Two helices against a proline-rich surface: a design study on a tautomerase-family protein

A surface built largely from proline-rich loops poses an awkward chemical problem. Proline is rigid and nonpolar, and its backbone nitrogen has no hydrogen to offer in a hydrogen bond. A binder must therefore find much of its hold in shape and nonpolar contact, and draw what specificity it can from the few charged and polar groups nearby. The target here is a 4-oxalocrotonate tautomerase family protein from Burkholderiales, and the binder is a 73-residue minibinder that lays two helices on such a surface. Everything reported below, structures and outcomes alike, is computed by a structure prediction model; no binding has been measured.

Target sequence: MPTLHLQLCPPQPPATLRALGQALTQISTTVLHKRSAVTALHIQQAEPSHWALGGAAPEAPMALLEIRISQGSNSAEENAAFVAQAYAALQAHLGAHTPLAEASYVTVLEVPAENWGYGGLTQAQRRKTGPPQTATGT

Starting binder sequence: SEADEEDAQDDLQGRQMYQQMLAQYAQVRAQLEQGEISEREADAQEEAAYRDYWRNYLRIRRRRAARRARRQQ

The predicted pose of the binder on its target:
């Protein structure tokens, strides 16, 4: 199922990280129809000196979010909805004091089902060994 | 130059405030683990530490930008 990698600055309070992690997982399940139990999220935080916007230190919180899904498992409309809703979640949690930088990217990366997986099986192998979850959700 | 020294001092102050924020997070988490404060109290103290850091970070950035603008007149 999906992997999410979030890079953000500046470092956030632990409660903010928990809420954001829950929100991003929920958006993956509701918008992209992914199973929560195998949605993996990793959050990396950095001080502003390790970031640049237009070649300068940021003056707003910033985020870069990547999600990996199986190629063809979601529509362009679902992907666009994820990009929009994930950005809104980042803004809601990171932008409380200064709005989130608009140049915070949400990227949907599509991977052929035979080229990735979890538990030592590819996503293509999991289609063959398990019942389909839904017609759209791998 | 004087501008270079002021930029270096701003950078030092920024790093010190960043480390102070991280130390506060760690201290609050230790107090929570030891049962000295509730999770609600820990969350509030960490939020305050973040807010103080970010406000001062932006103040330093504005000061540096104003100095740069005066140099370019």
């Amino acid at each position: 199922m999906p992997t999410l990698h979030l890079q953000l600055c500046p470092p956030q309070p632990p409660a903010t990280l928990r809420a954001l992690g829950q929100a991003l997982t929920q958006i993956s399940t509701t918008v992209l129809h992914k199973r929560s139990a195998v949605t993996a999220l990793h959050i990396q935080q950095a001080e502003p000196s390790h970031w640049a916007l237009g070649g300068a230190a940021p003056e707003a919180p910033m985020a870069l979010l990547e999600i990996r899904i199986s190629q063809g498992s979601n529509s362009a409309e679902e992907n666009a909805a994820f990009v929009a809703q994930a950005y809104a979640a980042l803004q809601a949690h990171l932008g409380a004091h200064t709005p989130l930088a608009e140049a915070s990217y949400v990227t949907v990366l599509e991977v052929p089902a035979e080229n990735w997986g979890y538990g030592g099986l590819t996503q293509a192998q999991r289609r063959k060994t398990g019942p389909p979850q839904t017609a759209t959700g791998t | 130059s004087e501008a270079d020294e002021e930029d270096a001092q701003d950078d030092l102050q920024g790093r010190q405030m960043y480390q102070q924020m991280l130390a506060q997070y760690a201290q609050v988490r230790a107090q929570l683990e030891q049962g000295e404060i509730s999770e609600r109290e820990a969350d509030a103290q960490e939020e305050a530490a973040y807010r103080d850091y970010w406000r001062n970070y932006l103040r330093i950035r504005r000061r540096r930008a104003a100095r740069r603008a005066r140099r370019q007149q």

The site centers on target P10, P11, Q12, P13 and P14, with target R18 on one side, E47 and P48 on another, and A57 to P61, H97 and T98 completing the surface. In the starting model, helix 1 of the binder places Y18, M21 and Y25 on the proline loop. Helix 2 supplies more aromatic residues, Y50, Y53, W54 and Y57, along with charged residues: D43 pairs with target R18, and R61 with target E59. Each design below is compared with the parent sequence, meaning the best one so far.

The first design carries a single edit, R29E, on helix 1. In the parent sequence, R29 sits close to target R18, and the two positive charges should repel. Evaluated in the model, R29E is predicted to bind more strongly than the parent sequence. E29 now rests against target P14, and binder R61 gains contact with target A57, including a hydrogen bond to its backbone. Removing the clash of like charges is the likely reason. R29E is carried forward.

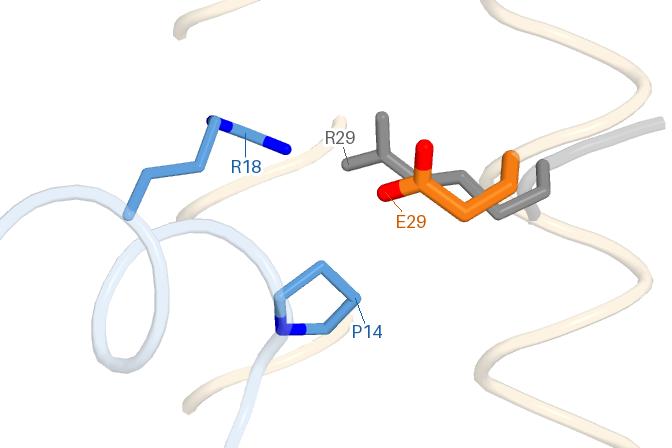
Close-up of R29E with target P14 and R18; the old side chain is gray, the new one orange and the target's residues blue. Each close-up shows one of several predicted models, with close polar atoms joined by dashes; a bond that most other predictions lack is treated as absent in the text.

The next design combines E29G, E47M and R61K. In the parent sequence, E29 touches target P14, binder E47 hydrogen-bonds to target H97, and R61 pairs with target E59 while bonding to the backbone of target A57. Swapped into the parent sequence, the three edits are predicted to impair binding severely. G29 has no steady contact, and M47 trades the hydrogen bond for contact with target P13. K61 keeps the links to E59 and A57, so the visible losses lie at the other two positions, though the model cannot divide the blame. The parent sequence stands.

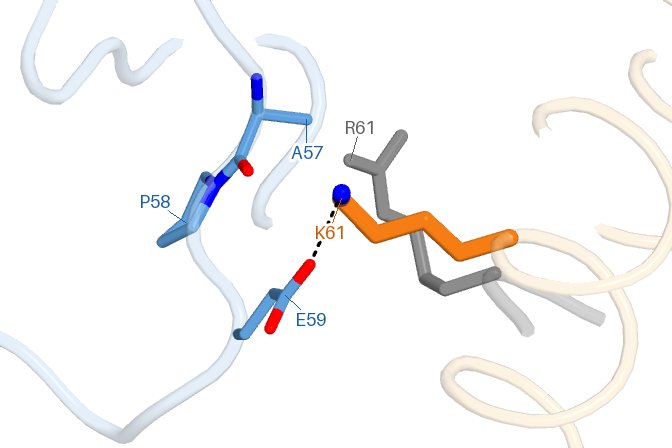
Close-up of R61K with target A57, P58 and E59.

Another design brings together Y25L, Y50H and Y57F. Y25 lies over target Q12, P13 and P14 and bonds to the backbone of P11. Y50 covers P10, Q12, P13 and H97 and hydrogen-bonds to Q12, while Y57 touches P48 and bonds to the backbone of P58. The triple variant shows greatly reduced predicted binding. The model no longer places the binder with confidence, so there are no new contacts to interpret. All three edits remove a tyrosine hydroxyl, and Y25L also removes an aromatic ring; which loss matters most is unresolved. None is kept.

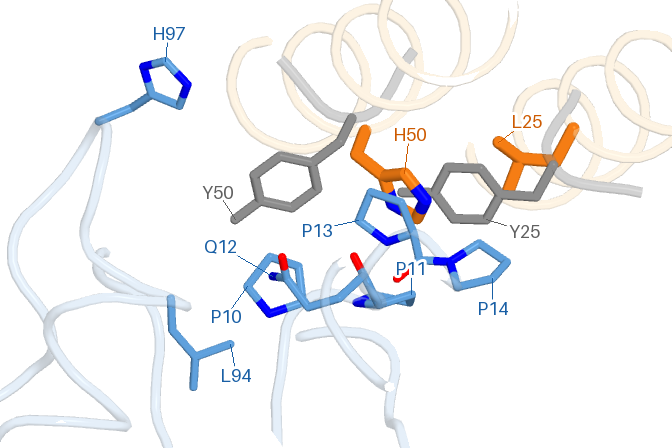
Close-up of Y50H and Y25L with target P10, P11, Q12, P13, P14, L94 and H97.

Y18D, E47H and R61E are tried together. Y18 touches target P11 and E47, binder E47 hydrogen-bonds to target H97, and R61 holds target E59. Evaluated as a set, these edits are predicted to bind far more weakly than the parent sequence, again without a reliable placement. Charge offers a plausible reason: D18 would lie near target E47, and E61 near target E59, setting negative against negative twice. The parent sequence is unchanged.

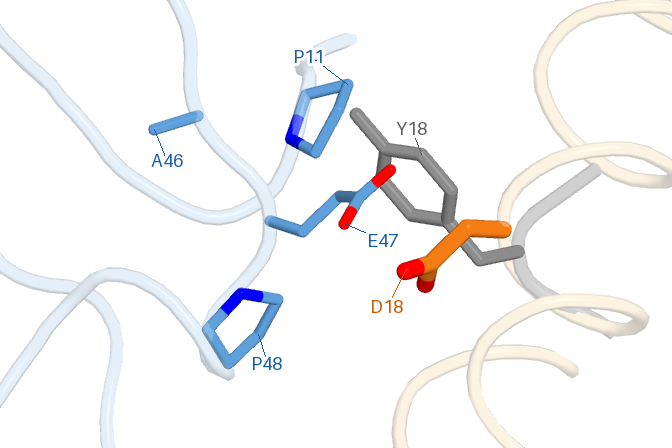
Close-up of Y18D with target P11, A46, E47 and P48.

Position 18 is edited again in Y18K, E47K, Y50F. The old residues are those already described: Y18 on target P11 and E47, binder E47 bonded to target H97, and Y50 spread over the proline loop with a hydrogen bond to Q12. Swapped into the parent sequence, this trio leaves predicted binding essentially unaltered. K18 forms a salt bridge with target E47, K47 makes only slight contact with P13 and T16, and F50 keeps the nonpolar contacts while losing the hydrogen bond. M21 and L22 also let go of P11. Gains and losses may offset one another. With no predicted advantage, the edits are left out.

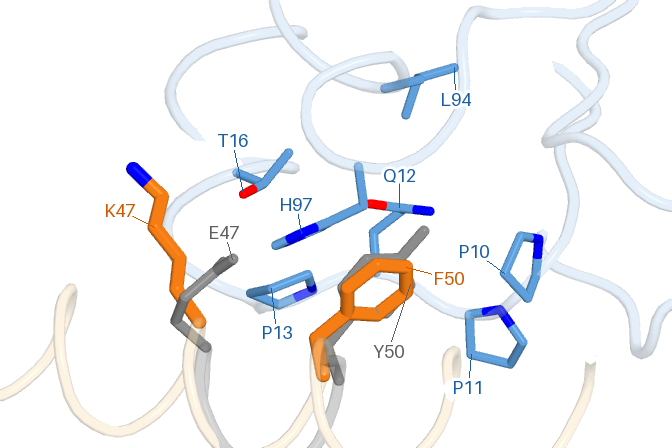
Close-up of Y50F and E47K with target P10, P11, Q12, P13, T16, L94 and H97.

Y57V tests one helix 2 position alone. Y57 touches target P48 and, through its side chain, hydrogen-bonds to the backbone of P58. The Y57V variant shows greatly reduced predicted binding, and the model finds no dependable placement for it. Valine is smaller, has no ring and cannot form the hydrogen bond, which probably accounts for the loss. Y57 stays.

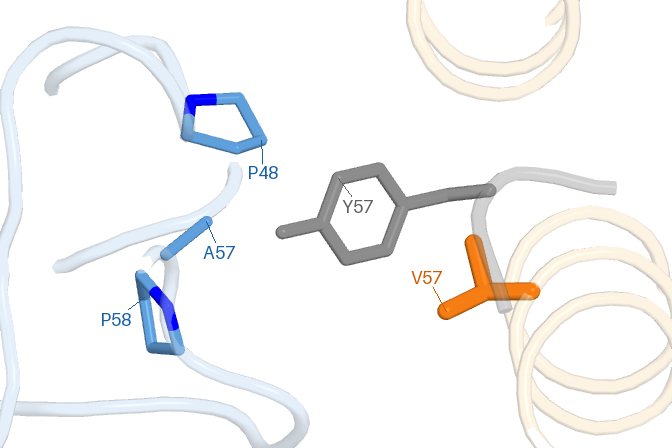
Close-up of Y57V with target P48, A57 and P58.

The next design joins G14T, E39Q and A65R. None of the three old residues has a steady contact with the target in the parent sequence. Evaluated together, the edits are predicted to bind more strongly than the parent sequence. R65 forms a salt bridge with target E59, Q39 comes just within reach of R18, and T14 touches nothing steadily. R61 gives up its contacts with A57 but now also lies against E59. The added positive charge beside E59 is the clearest candidate for the gain, although the edits are not separated. All three are carried forward.

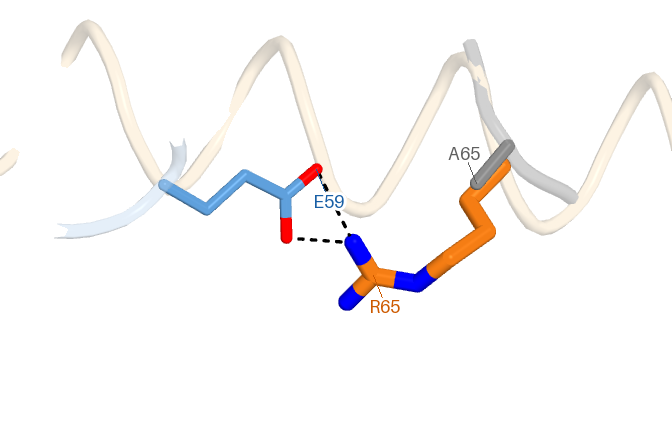
Close-up of A65R with target E59.

D11E lengthens an acidic side chain on helix 1 that has no steady target contact. Swapped into the parent sequence, it is not predicted to alter binding noticeably. E11 also remains free of the target, and the charge is the same, so little change is expected. D11 is retained.

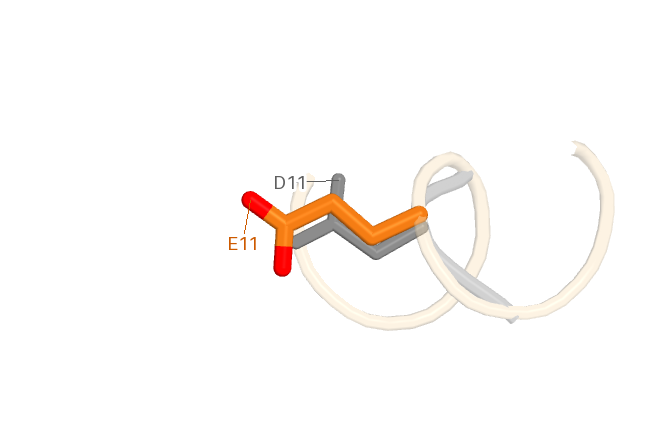
Close-up of D11E; no target residue is close enough to be drawn.

Q20D, L22E and Y53F come as a group. Q20 has no steady contact, L22 only grazes target P11, and Y53 lies against P10. The triple variant shows reduced predicted binding. Locally the new contacts look sound: E22 rests on P11, and F53 reaches both P10 and P48. Elsewhere, however, D43 loses its salt bridge with target R18, and W54 its hydrogen bond to T98. Those losses fit the weaker prediction, but they do not show which edit causes it. The parent sequence stands.

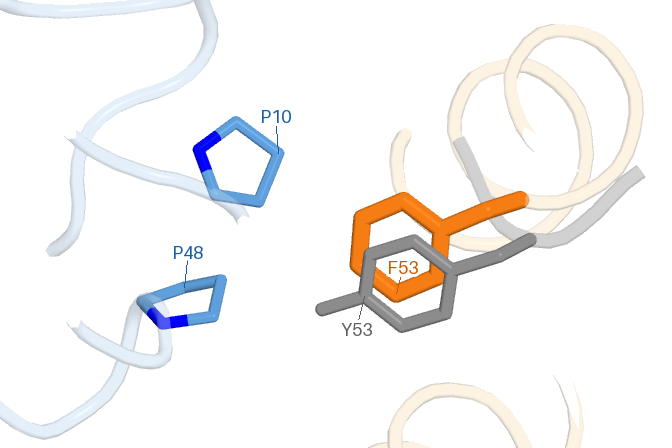
Close-up of Y53F with target P10 and P48.

Q24R places a positive charge on helix 1 at a position without steady target contact. Evaluated alone, Q24R is predicted to bind about as strongly as the parent sequence. R24 finds no steady partner either, which is consistent with its small effect. Q24 remains.

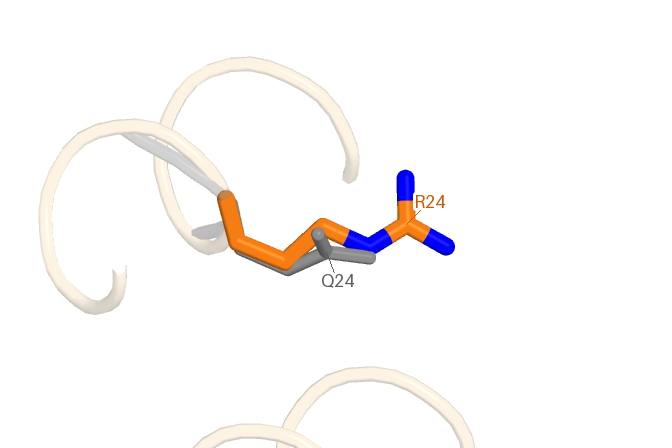
Close-up of Q24R; no target residue is close enough to be drawn.

Y57A returns to the tyrosine that touches target P48 and hydrogen-bonds to the backbone of P58. Swapped into the parent sequence, the alanine is predicted to impair binding severely. A57 has no steady contact with the target. Y25 gains a contact and a hydrogen bond at P11, but W54 loses its bond to T98 and L58 its contact with E59. Alanine is probably too small to fill the space, and it cannot replace the hydrogen bond. Y57 is kept.

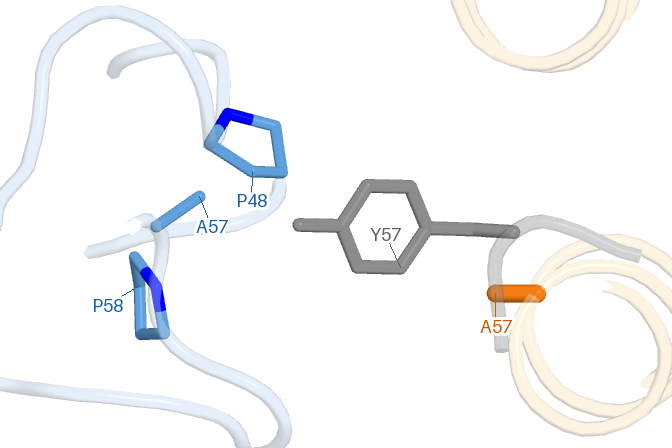
Close-up of Y57A with target P48, A57 and P58.

Y25L and Y50F appear together again, this time with Q39M. Y25 covers target Q12 and P13, Y50 spans P10, Q12, P13 and H97 with a hydrogen bond to Q12, and Q39 lies at the edge of R18. The variant shows reduced predicted binding. L25 makes only marginal contact with P14, F50 shifts away from P10 and H97, and M39 is still marginal. M21 and Y53 also lose their proline contacts. A leucine without tyrosine's flat ring may cover these prolines poorly, but the combination cannot prove it. No edit is adopted.

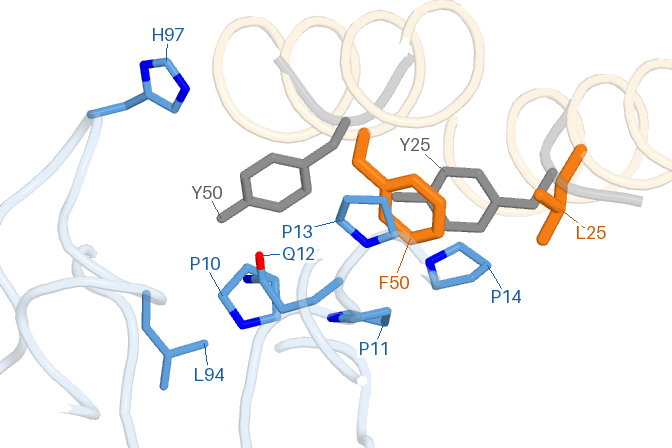
Close-up of Y50F and Y25L with target P10, P11, Q12, P13, P14, L94 and H97.

Y18R, L22Y and R65N are combined next. Y18 touches target P11 and E47, L22 skims P11, and R65 forms a salt bridge with E59. Evaluated together, they are predicted to bind more weakly than the parent sequence. R18 on the binder pairs with target E47 and Y22 settles on P11, while N65 keeps only a hydrogen bond to E59. Exchanging a charged partner for a neutral one at E59 may contribute to the loss. The parent sequence is unchanged.

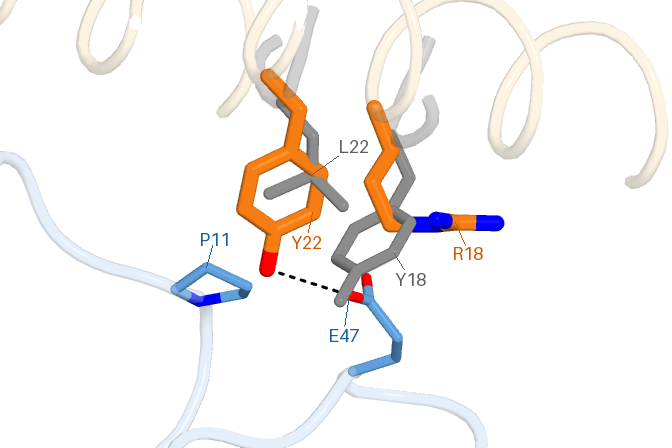
Close-up of Y18R and L22Y with target P11 and E47.

L32A trims a helix 1 side chain that has no steady target contact. Swapped into the parent sequence, it is predicted to leave binding much as it was. A32 touches nothing on the target. E29 does gain a salt bridge with target R18, yet no clear benefit is predicted, and the contacts do not say why. L32 stays.

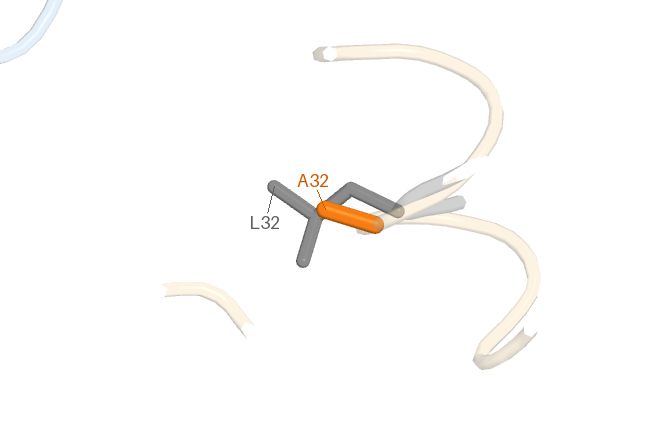
Close-up of L32A; no target residue is close enough to be drawn.

D43Y, Y50N and L58R all fall on helix 2. D43 touches target A15 and pairs with R18, Y50 covers the proline loop and H97, and L58 lies against E59. The triple variant shows greatly reduced predicted binding, with no trustworthy placement. The set removes a negative charge facing R18 and a broad aromatic ring facing the prolines, and either loss could be costly. The old residues remain.

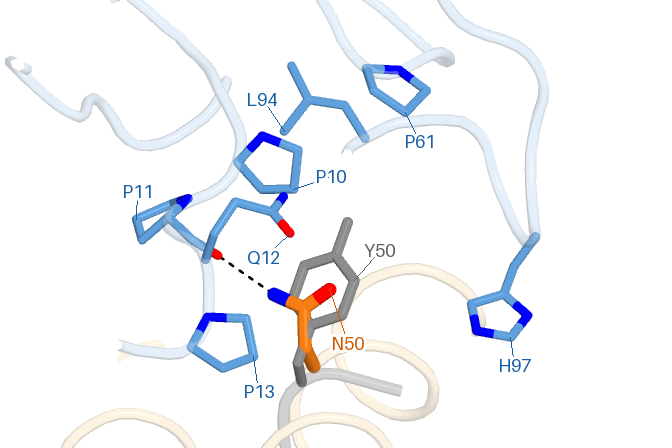
Close-up of Y50N with target P10, P11, Q12, P13, P61, L94 and H97.

E5L, Y18T and L22E are edits to helix 1. E5 has no steady contact, Y18 touches target P11 and E47, and L22 barely reaches P11. Evaluated as a set, they are predicted to bind more strongly than the parent sequence. T18 still touches both P11 and E47, E22 rests on P11, and T14 now meets P48, while D43 loses its contact with A15. L5 touches nothing steadily. The extra proline contacts may help, but L22E also belongs to a weaker combination above, so no single edit earns the credit. All three are carried forward.

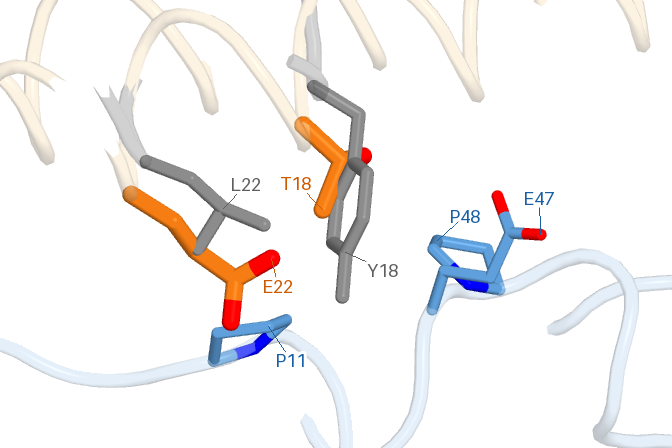
Close-up of Y18T and L22E with target P11, E47 and P48.

R15V replaces a charged helix 1 residue that only just reaches target E47. The R15V variant shows essentially unchanged predicted binding. V15 is equally marginal, near E47 and S49. The arginine's opposite charge seems to count for little at such slight contact. R15 is retained.

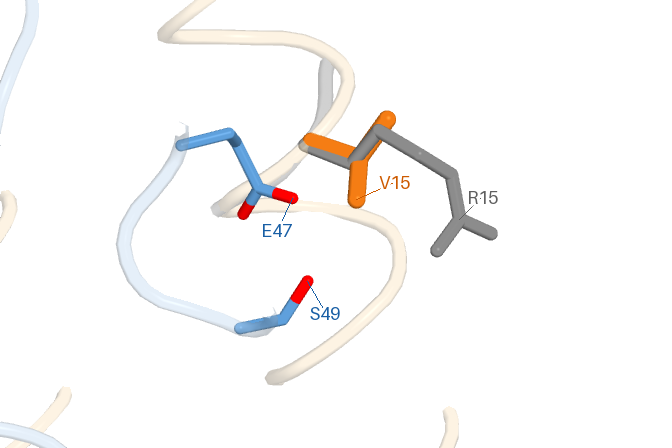
Close-up of R15V with target E47 and S49.

Q72R adds a positive charge near the end of helix 2, where Q72 has no steady target contact. Swapped into the parent sequence, it is not predicted to change binding appreciably. R72 also lacks a steady partner, in keeping with that result. Q72 stays.

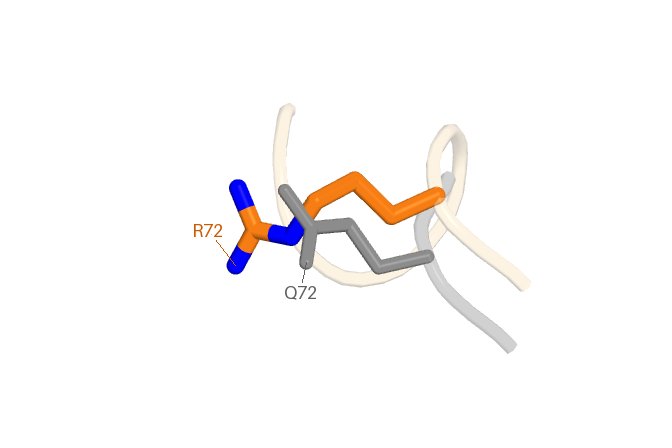
Close-up of Q72R; no target residue is close enough to be drawn.

The best design overall is therefore the parent sequence as it stands after E5L, Y18T and L22E, which also carries R29E, G14T, E39Q and A65R. It is predicted to bind far more strongly than the starting design, in a confidently modelled pose.

Final binder sequence: SEADLEDAQDDLQTRQMTQQMEAQYAQVEAQLEQGEISQREADAQEEAAYRDYWRNYLRIRRRRRARRARRQQ

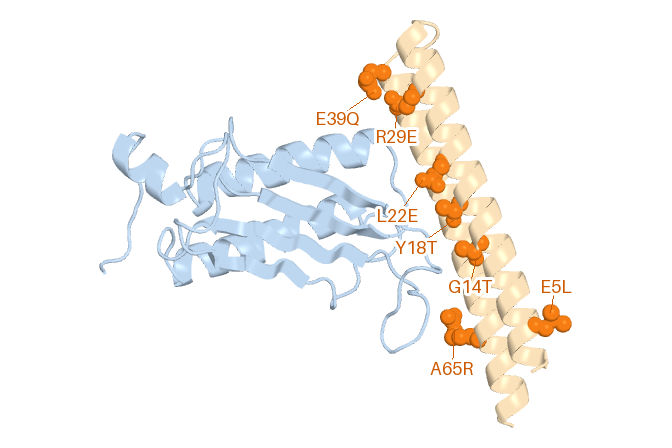
The whole final complex, with the target pale blue, the binder pale orange and the side chains that differ from the start shown as orange spheres.

What this target wants from a binder, as far as the predictions favor anything, is a helix 2 that keeps its aromatic residues. Y57 is the firmest case: valine and alanine each fail badly alone, so a side chain there should offer both a ring and a hydroxyl. Y50 should stay large and aromatic. Phenylalanine is tolerated in one combination but not in another, while histidine and asparagine appear only in sets that fail badly. Y25 also looks worth keeping, since both sets containing leucine there do worse. W54 holds a broad set of contacts but is never tested directly.

Charge should answer charge. A negative residue suits the surroundings of target R18, where R29E helps on its own and D43 keeps its salt bridge. Positive residues suit target E59, where R61 and R65 both pair, though the evidence for each comes from combined edits. Position 18 is more permissive: threonine serves in the best design, lysine is neutral in its set, and arginine and aspartate sit in weaker ones. Changes at positions without firm contact, such as 11, 15, 24, 32 and 72, are predicted to matter little. What the predictions warn against is shrinking Y57, giving up the rings over the prolines, or placing like charges face to face.